Student: The target is ribosomal protein uL16c from Barbarea verna, a component of the chloroplast ribosome's large subunit. Its sequence is: MLSPKRTRFRKQHRGRLKGISSRGNRICFGRYALQTLEPAWITSRQIEAGRRAMTRNVRRGGKIWVRIFPDKPVTVRPAETRMGSGKGSPEYWVAVVKPGKILYEMGGVPENIARKAISIAASKMPIKTQFIISE

The starting binder is a nanobody: QVQLVESGGGLVQAEGSLRLSCLVSGDYSDNAAMGWYRQAPGKQREFVARIYAGGSTDYADSVRGRFTISKDNSKKTLYLQMGSLQPEDTAVYYCRLNYDDDYWGQGTQVTVSS

Backbone model:
């Protein structure tokens, strides 16, 4: 299971991607993308489900970029297991997104392949999304 | 572990109404999309309706205006209110939950007599 690590995103955040908008709402790497239409907390499991769906459907020659990272821990405190004080361990991790956020990008494949792969990834998301094309 | 159990199917006359329920058990959050699919004999499973985490909905064109999807998070139950039923609505109806994987119920039979 992937844990949040700052070094991976710190390098991207600090300036490697100077053309990216501040909100990550524009395509930066591929020709095709999945963009949110609603706000949400998207769990690390949902993100991985979408990535796996895209990988399975674009296997030859395609490239996939995951534009969100689940860096927010969500803690659930079960009443039966903890009395008094104490901080629970994170139950899961989420990425907080607003409408317009790019979740995934894809390139190196024809449009029909990208639409299929991205539509399957969209089916793994808890909110409405749309397929978009660069330019 | 997530499990889905549909209920509410049965035999109904054309133009009748029926409400399907899908009880979701296990650890999941409001942060999931849920939906209904159906499969008529000899046909592929097809999309019927979906409700997203934020409450927005989608419907297949064949059921738009006749079916209403809703959920009650306190009861962990997804509903499909089916009105103006026609014989072509006859199918096994499946509940689906999109969480970290695809979860499906066992299905409930709906039969619409003419």
């Amino acid at each position: 299971m992937l844990s949040p690590k700052r070094t991976r995103f710190r390098k991207q955040h600090r300036g490697r991607l100077k053309g990216i908008s501040s909100r990550g709402n524009r395509i930066c790497f591929g020709r095709y993308a999945l963009q949110t239409l609603e706000p949400a907390w998207i769990t690390s499991r949902q993100i991985e489900a979408g990535r796996r769906a895209m990988t399975r459907n674009v296997r030859r020659g395609g490239k996939i970029w995951v534009r969100i990272f689940p860096d927010k821990p969500v803690t659930v405190r079960p009443a039966e297991t903890r009395m008094g004080s104490g901080k629970g361990s994170p139950e899961y991790w989420v990425a907080v997104v607003k409408p317009g956020k790019i979740l995934y990008e894809m390139g190196g494949v024809p449009e029909n392949i990208a639409r299929k792969a991205i539509s399957i990834a969209a089916s793994k998301m808890p909110i409405k999304t749309q397929f978009i094309i660069s330019e | 572990q997530v499990q889905l159990v549909e209920s509410g199917g049965g035999l109904v006359q054309a133009e009748g109404s029926l409400r399907l329920s899908c009880l979701v058990s296990g650890d999941y959050s409001d942060n999931a999309a849920m939906g209904w699919y159906r499969q008529a004999p000899g046909k592929q499973r097809e999309f019927v309706a979906r409700i997203y985490a934020g409450g927005s909905t989608d419907y297949a064109d064949s059921v738009r205006g006749r079916f209403t999807i809703s959920k009650d998070n306190s009861k962990k139950t997804l509903y499909l209110q089916m009105g103006s039923l026609q014989p072509e609505d006859t199918a096994v109806y499946y509940c689906r939950l999109n969480y970290d994987d695809d979860y499906w119920g066992q299905g409930t039979q709906v039969t619409v007599s003419s």

Where does it sit?

Tutor: On a site combining the target's helix residues R45, Q46, A49, S123 and K124, strand residues W41 and T43, and loop residues E38, P39 and M125 through K128. Numbering is sequential along each chain, with no antibody scheme. All structures and effects on binding here are computed predictions, not laboratory measurements.

Student: Taking the start as our reference, the best design so far, what does the substitution G54L in CDR2 do?

Tutor: Predicted affinity is about unchanged. Glycine has no steady contact, while leucine rests against the target's P39. That nonpolar contact brings no clear benefit alone, so the reference stays.

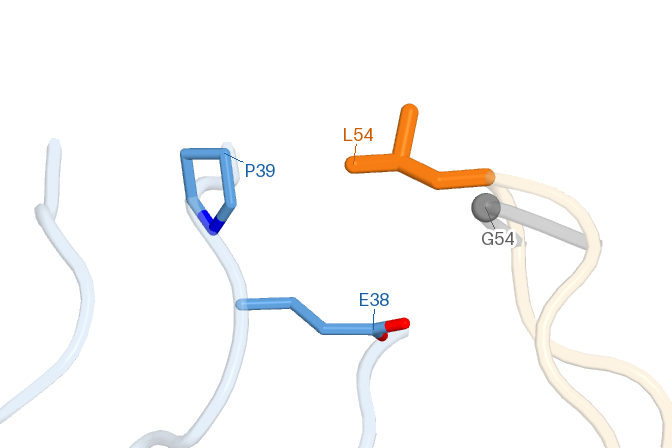
G54L beside target E38 and P39, with the old side chain gray, the new one orange and target residues blue. Here and below, any dashes link polar atoms that lie close in one sampled model; the text follows the consensus of the predictions, so the two can differ.

Student: What about N31Y in CDR1?

Tutor: It is predicted to weaken binding greatly. The binder's N31 hydrogen-bonds to the backbone of target W41, uses its own backbone to bond to Q46, and lies against P126. With tyrosine, the binder has no reliable placement. The ring may be too bulky for this polar spot.

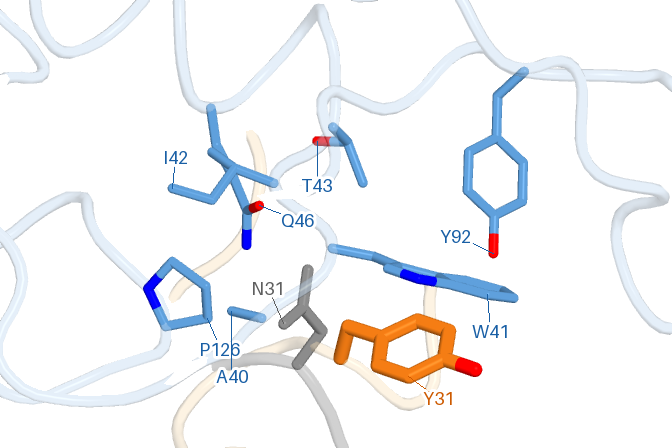
N31Y among target W41, T43, Q46 and P126.

Student: And Y52K in CDR2?

Tutor: Predicted affinity falls sharply. The binder's Y52 lies across target P126, I127 and K128, whereas the lysine design's position is uncertain. Lysine lacks the broad ring that probably suits this loop, and its charge might repel K128.

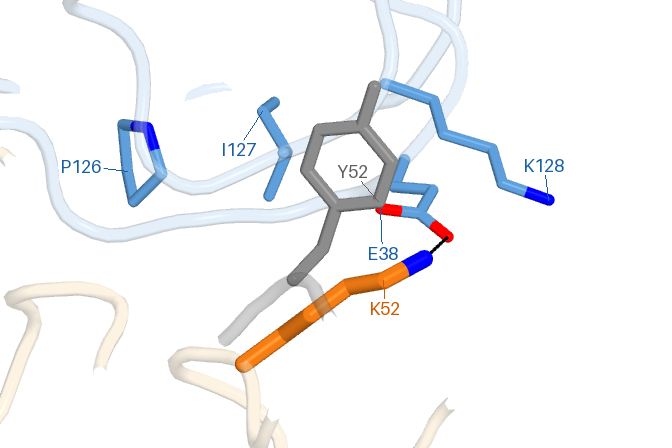
Y52K with target E38, P126, I127 and K128.

Student: How do A33L, S56T and N98I fare together, one in each CDR?

Tutor: They are computed to be highly unfavorable. In the reference, A33 grazes target M125 and P126, S56 hydrogen-bonds to target E38, and N98 bonds to the backbone of target S123. The new contacts are unresolved. Isoleucine's side chain cannot hydrogen-bond and leucine may crowd the loop, but no single substitution can be blamed.

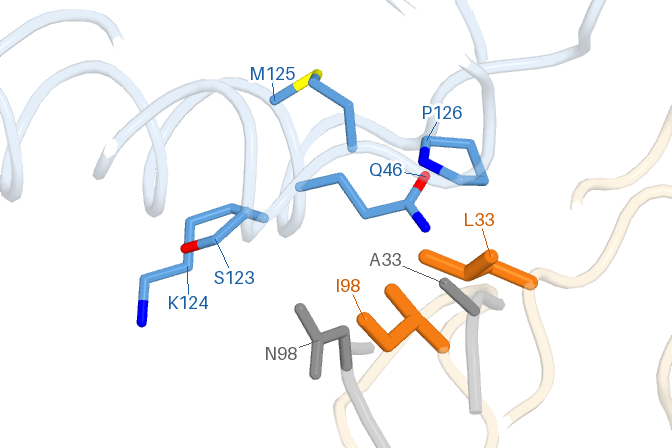
N98I and A33L near target Q46 and S123 through P126.

Student: What happens with Y52H?

Tutor: This design underperforms badly in silico, with no dependable binding geometry. Histidine is aromatic but smaller and more polar than tyrosine, so it may cover the target's P126 to K128 stretch poorly.

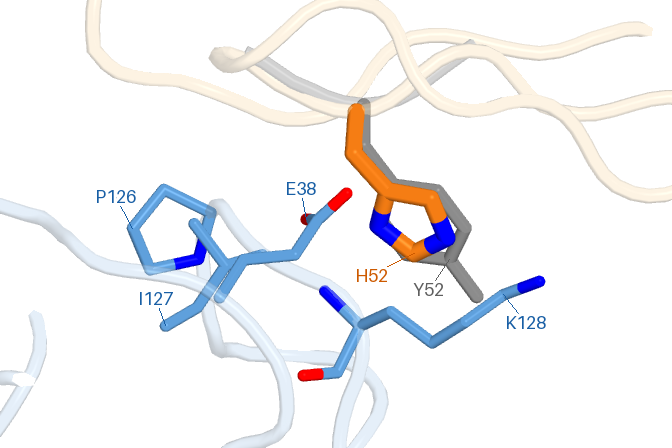
Y52H beside target E38, P126, I127 and K128.

Student: Suppose G54L is combined with N98Q and Y99F in CDR3?

Tutor: Predicted affinity rises, and all three enter the reference. L54 meets target P39, and Q98 keeps the hydrogen bond to the backbone of target S123. Where Y99 only brushes target R45 and Q46, F99 settles against them, perhaps because losing the hydroxyl lets the ring fit closer. G54L is about neutral alone, which suggests the CDR3 pair matters, though their shares cannot be separated.

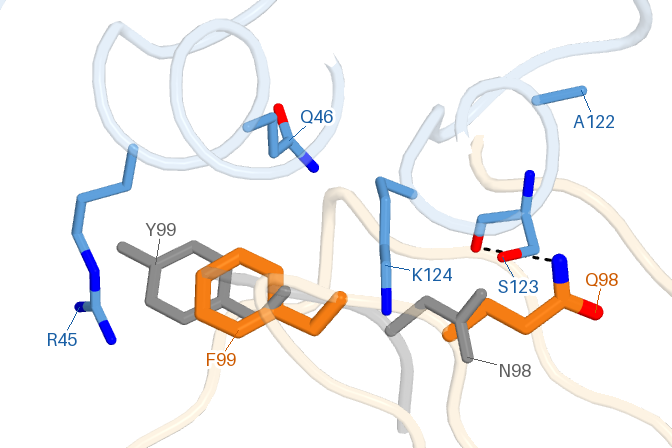
Y99F and N98Q with target R45, Q46 and S123.

Student: From there, what do N31F, Q98N and D101G do?

Tutor: They are expected to reduce affinity severely. The reference has N31's two hydrogen bonds, Q98's bond to target S123 and D101's light contact with target K124, while this design cannot be placed with confidence. Asparagine at 98 is tolerated in the starting binder, so N31F, resembling N31Y, is the likeliest suspect, though it is not isolated.

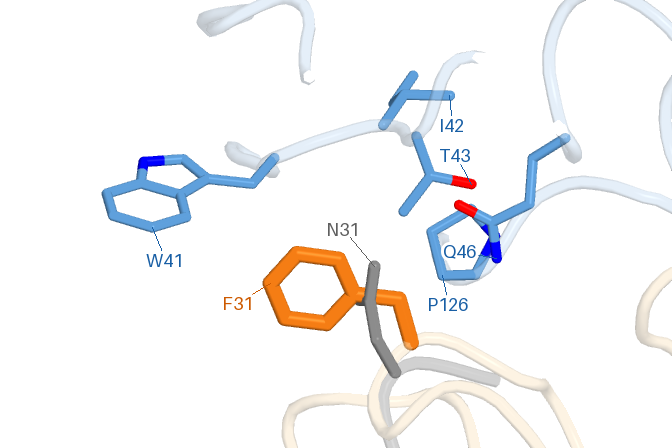
N31F laid onto the earlier design's pose, near target W41, Q46 and P126.

Student: And Q98H alone?

Tutor: It is computed to be unfavorable. Histidine retains the hydrogen bond to the backbone of target S123 and adds packing against that residue, so the contacts do not explain the decline.

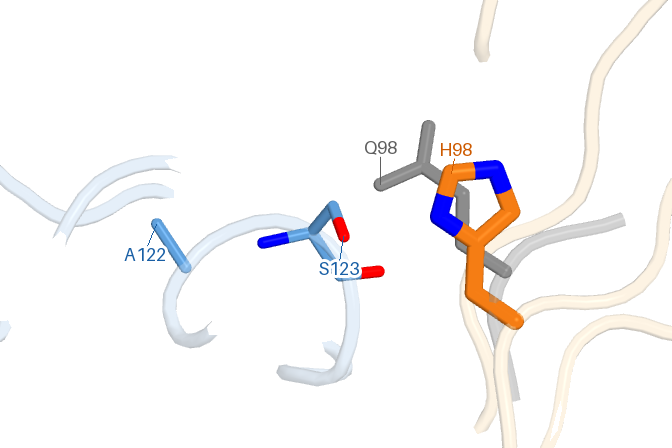
Q98H beside target A122 and S123.

Student: What does D102V in CDR3 do?

Tutor: Predicted affinity falls. The binder's D102 forms a salt bridge with target K124 in the starting design, but only skims S123 and K124 in this reference. Valine skims S123 alone. A branched, nonpolar side chain may suit this polar edge less well.

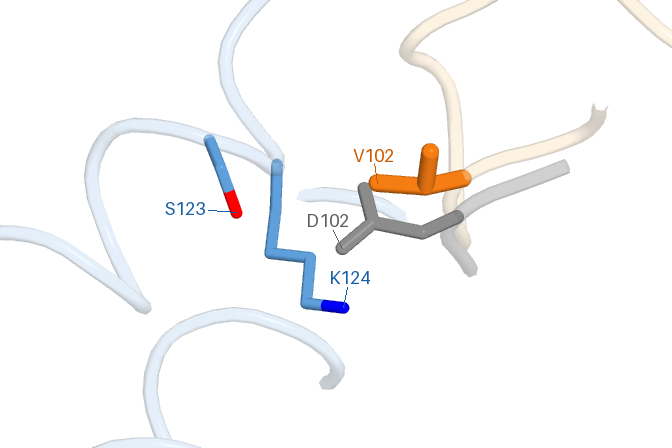
D102V near target S123 and K124.

Student: How about N31S?

Tutor: It is predicted to weaken binding markedly, leaving no trustworthy pose. Serine is small, so bulk cannot explain every loss here. Asparagine's particular length and amide probably let it reach the backbone of target W41 while fitting beside Q46 and P126.

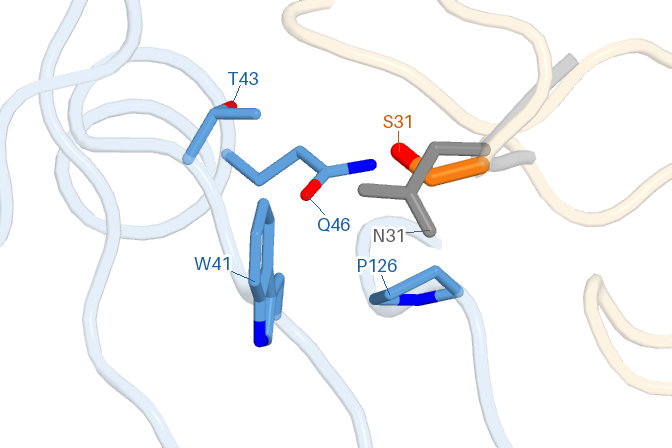
N31S with target W41, T43, Q46 and P126.

Student: What of Q98L, F99Y and D101N together?

Tutor: The design underperforms heavily in silico, and its contacts cannot be read reliably. Leucine removes the amide that bonds to target S123, tyrosine restores a hydroxyl beside target R45 and Q46, and asparagine removes a negative charge near target K124. Any of these could contribute.

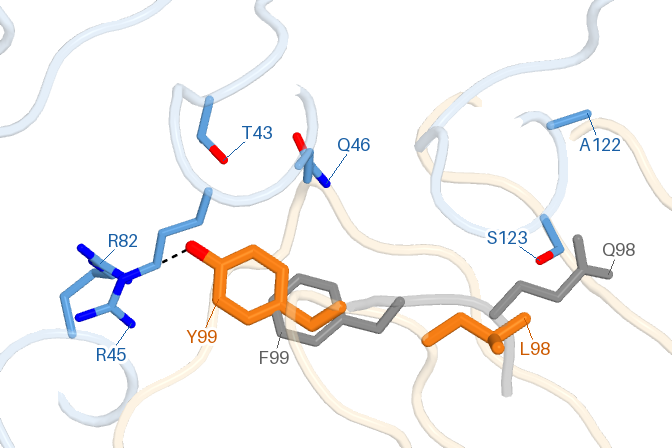
F99Y and Q98L among target T43, R45, Q46 and S123.

Student: And D102G?

Tutor: It is computed to be roughly neutral, and the reference keeps D102. Glycine gives up the faint contacts with target S123 and K124 at no clear cost. The D102V penalty therefore seems to come from valine itself more than from the lost charge.

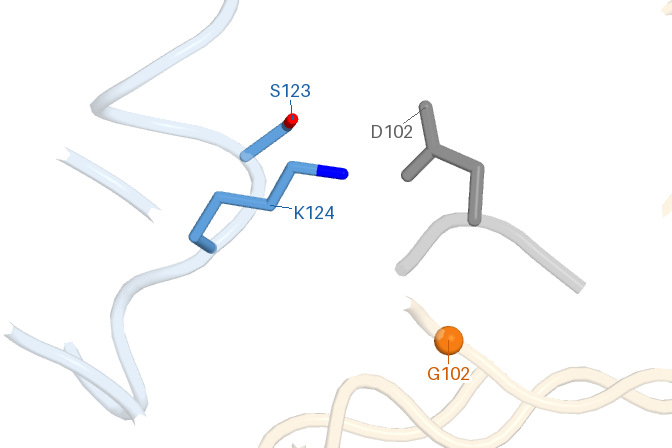
D102G beside target S123 and K124.

Student: What does R96I in CDR3 do?

Tutor: It is expected to enhance affinity and joins the reference. Arginine only grazes target S123, isoleucine has no steady target contact, and the binder's Q98 loses its hydrogen bond to S123. New contacts thus do not explain the gain. In the starting design R96 lies near target K124, so relief of repulsion between positive charges is one possibility.

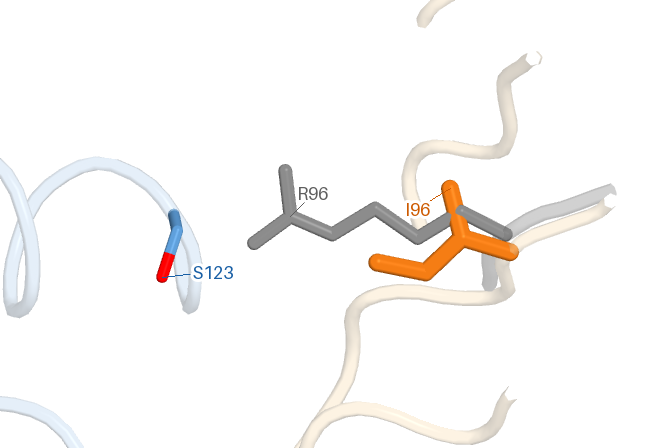
R96I near target S123.

Student: How do A33G, Y52H and S56A fare?

Tutor: Predicted affinity drops steeply, and no convincing pose emerges. The substitutions remove a methyl near target M125 and P126, shrink the ring over P126 to K128, and delete the hydroxyl that bonds to E38. Y52H alone is very damaging in the earlier design and may be enough here.

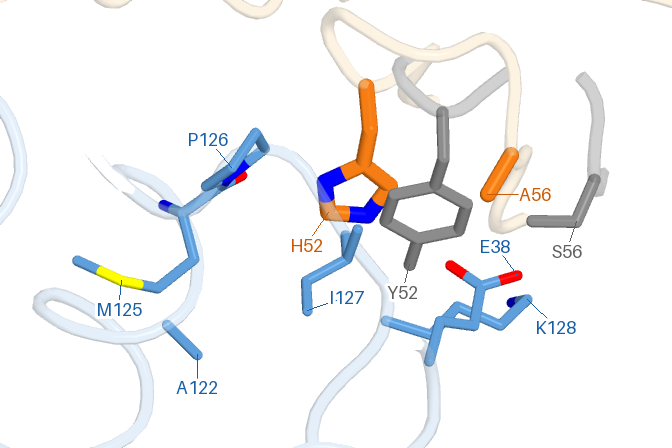
Y52H and S56A with target E38 and M125 through K128.

Student: And Y52Q?

Tutor: It is computed to be strongly unfavorable, with the binder's placement uncertain. Like lysine and histidine, glutamine presumably cannot reproduce tyrosine's broad contact with target P126, I127 and K128.

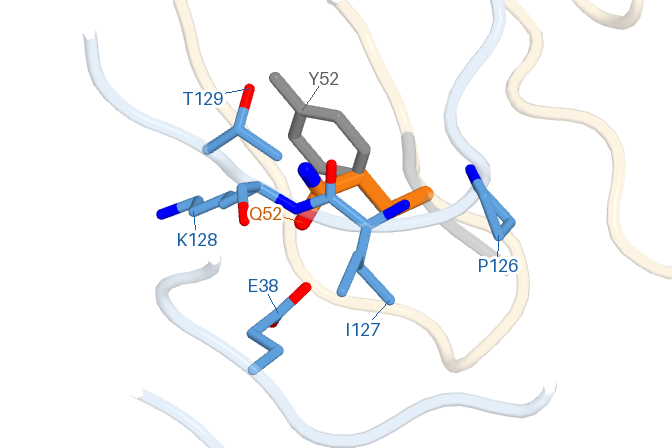
Y52Q laid onto the earlier design's pose, beside target E38, P126, I127 and K128.

Student: What about S29F in CDR1?

Tutor: It is predicted to strengthen binding greatly and becomes the reference. Neither serine nor phenylalanine touches the target steadily. Elsewhere, the binder's Y28 gains a hydrogen bond to target R45 and F99 gains contact with target T43, while a salt bridge from D102 to target K124, present in the preceding reference, disappears. Phenylalanine may act indirectly, by shaping CDR1 or shifting how the binder sits.

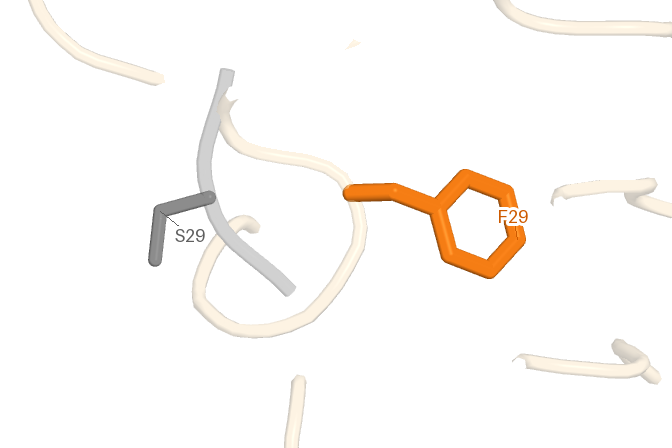
S29F, with the old binder laid onto the new pose and no target residue close enough to draw.

Student: Which design is best overall?

Tutor: The one carrying S29F, G54L, R96I, N98Q and Y99F, which far outperforms the start in silico and has a confidently predicted interface: QVQLVESGGGLVQAEGSLRLSCLVSGDYFDNAAMGWYRQAPGKQREFVARIYALGSTDYADSVRGRFTISKDNSKKTLYLQMGSLQPEDTAVYYCILQFDDDYWGQGTQVTVSS

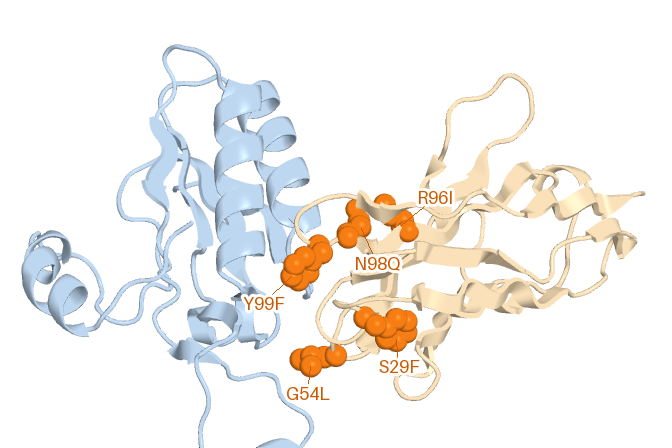
The final complex, with the target pale blue, the binder pale orange and side chains that differ from the start as orange spheres.

Student: So what does this target want from a binder?

Tutor: The predictions favor asparagine at binder position 31, hydrogen-bonding to target W41 and Q46, and tyrosine at 52, covering target P126 to K128. Around that ring, the backbones of A53 and T57 bond to target P126 and K128 respectively, S56 offers a hydroxyl to target E38, and L54 rests on target P39.

They also favor surrounding target R45 with a hydrogen bond from Y28, a salt bridge from D100 and the ring of F99, which reaches target T43 and Q46 too. Q98 sits against target S123. Phenylalanine at 29 and uncharged isoleucine at 96 are predicted to help without steady target contact.

They argue against larger rings or serine at 31, lysine, histidine or glutamine at 52, histidine at 98 and valine at 102. Leucine and isoleucine at 98 are also suspect, though they appear only alongside other substitutions.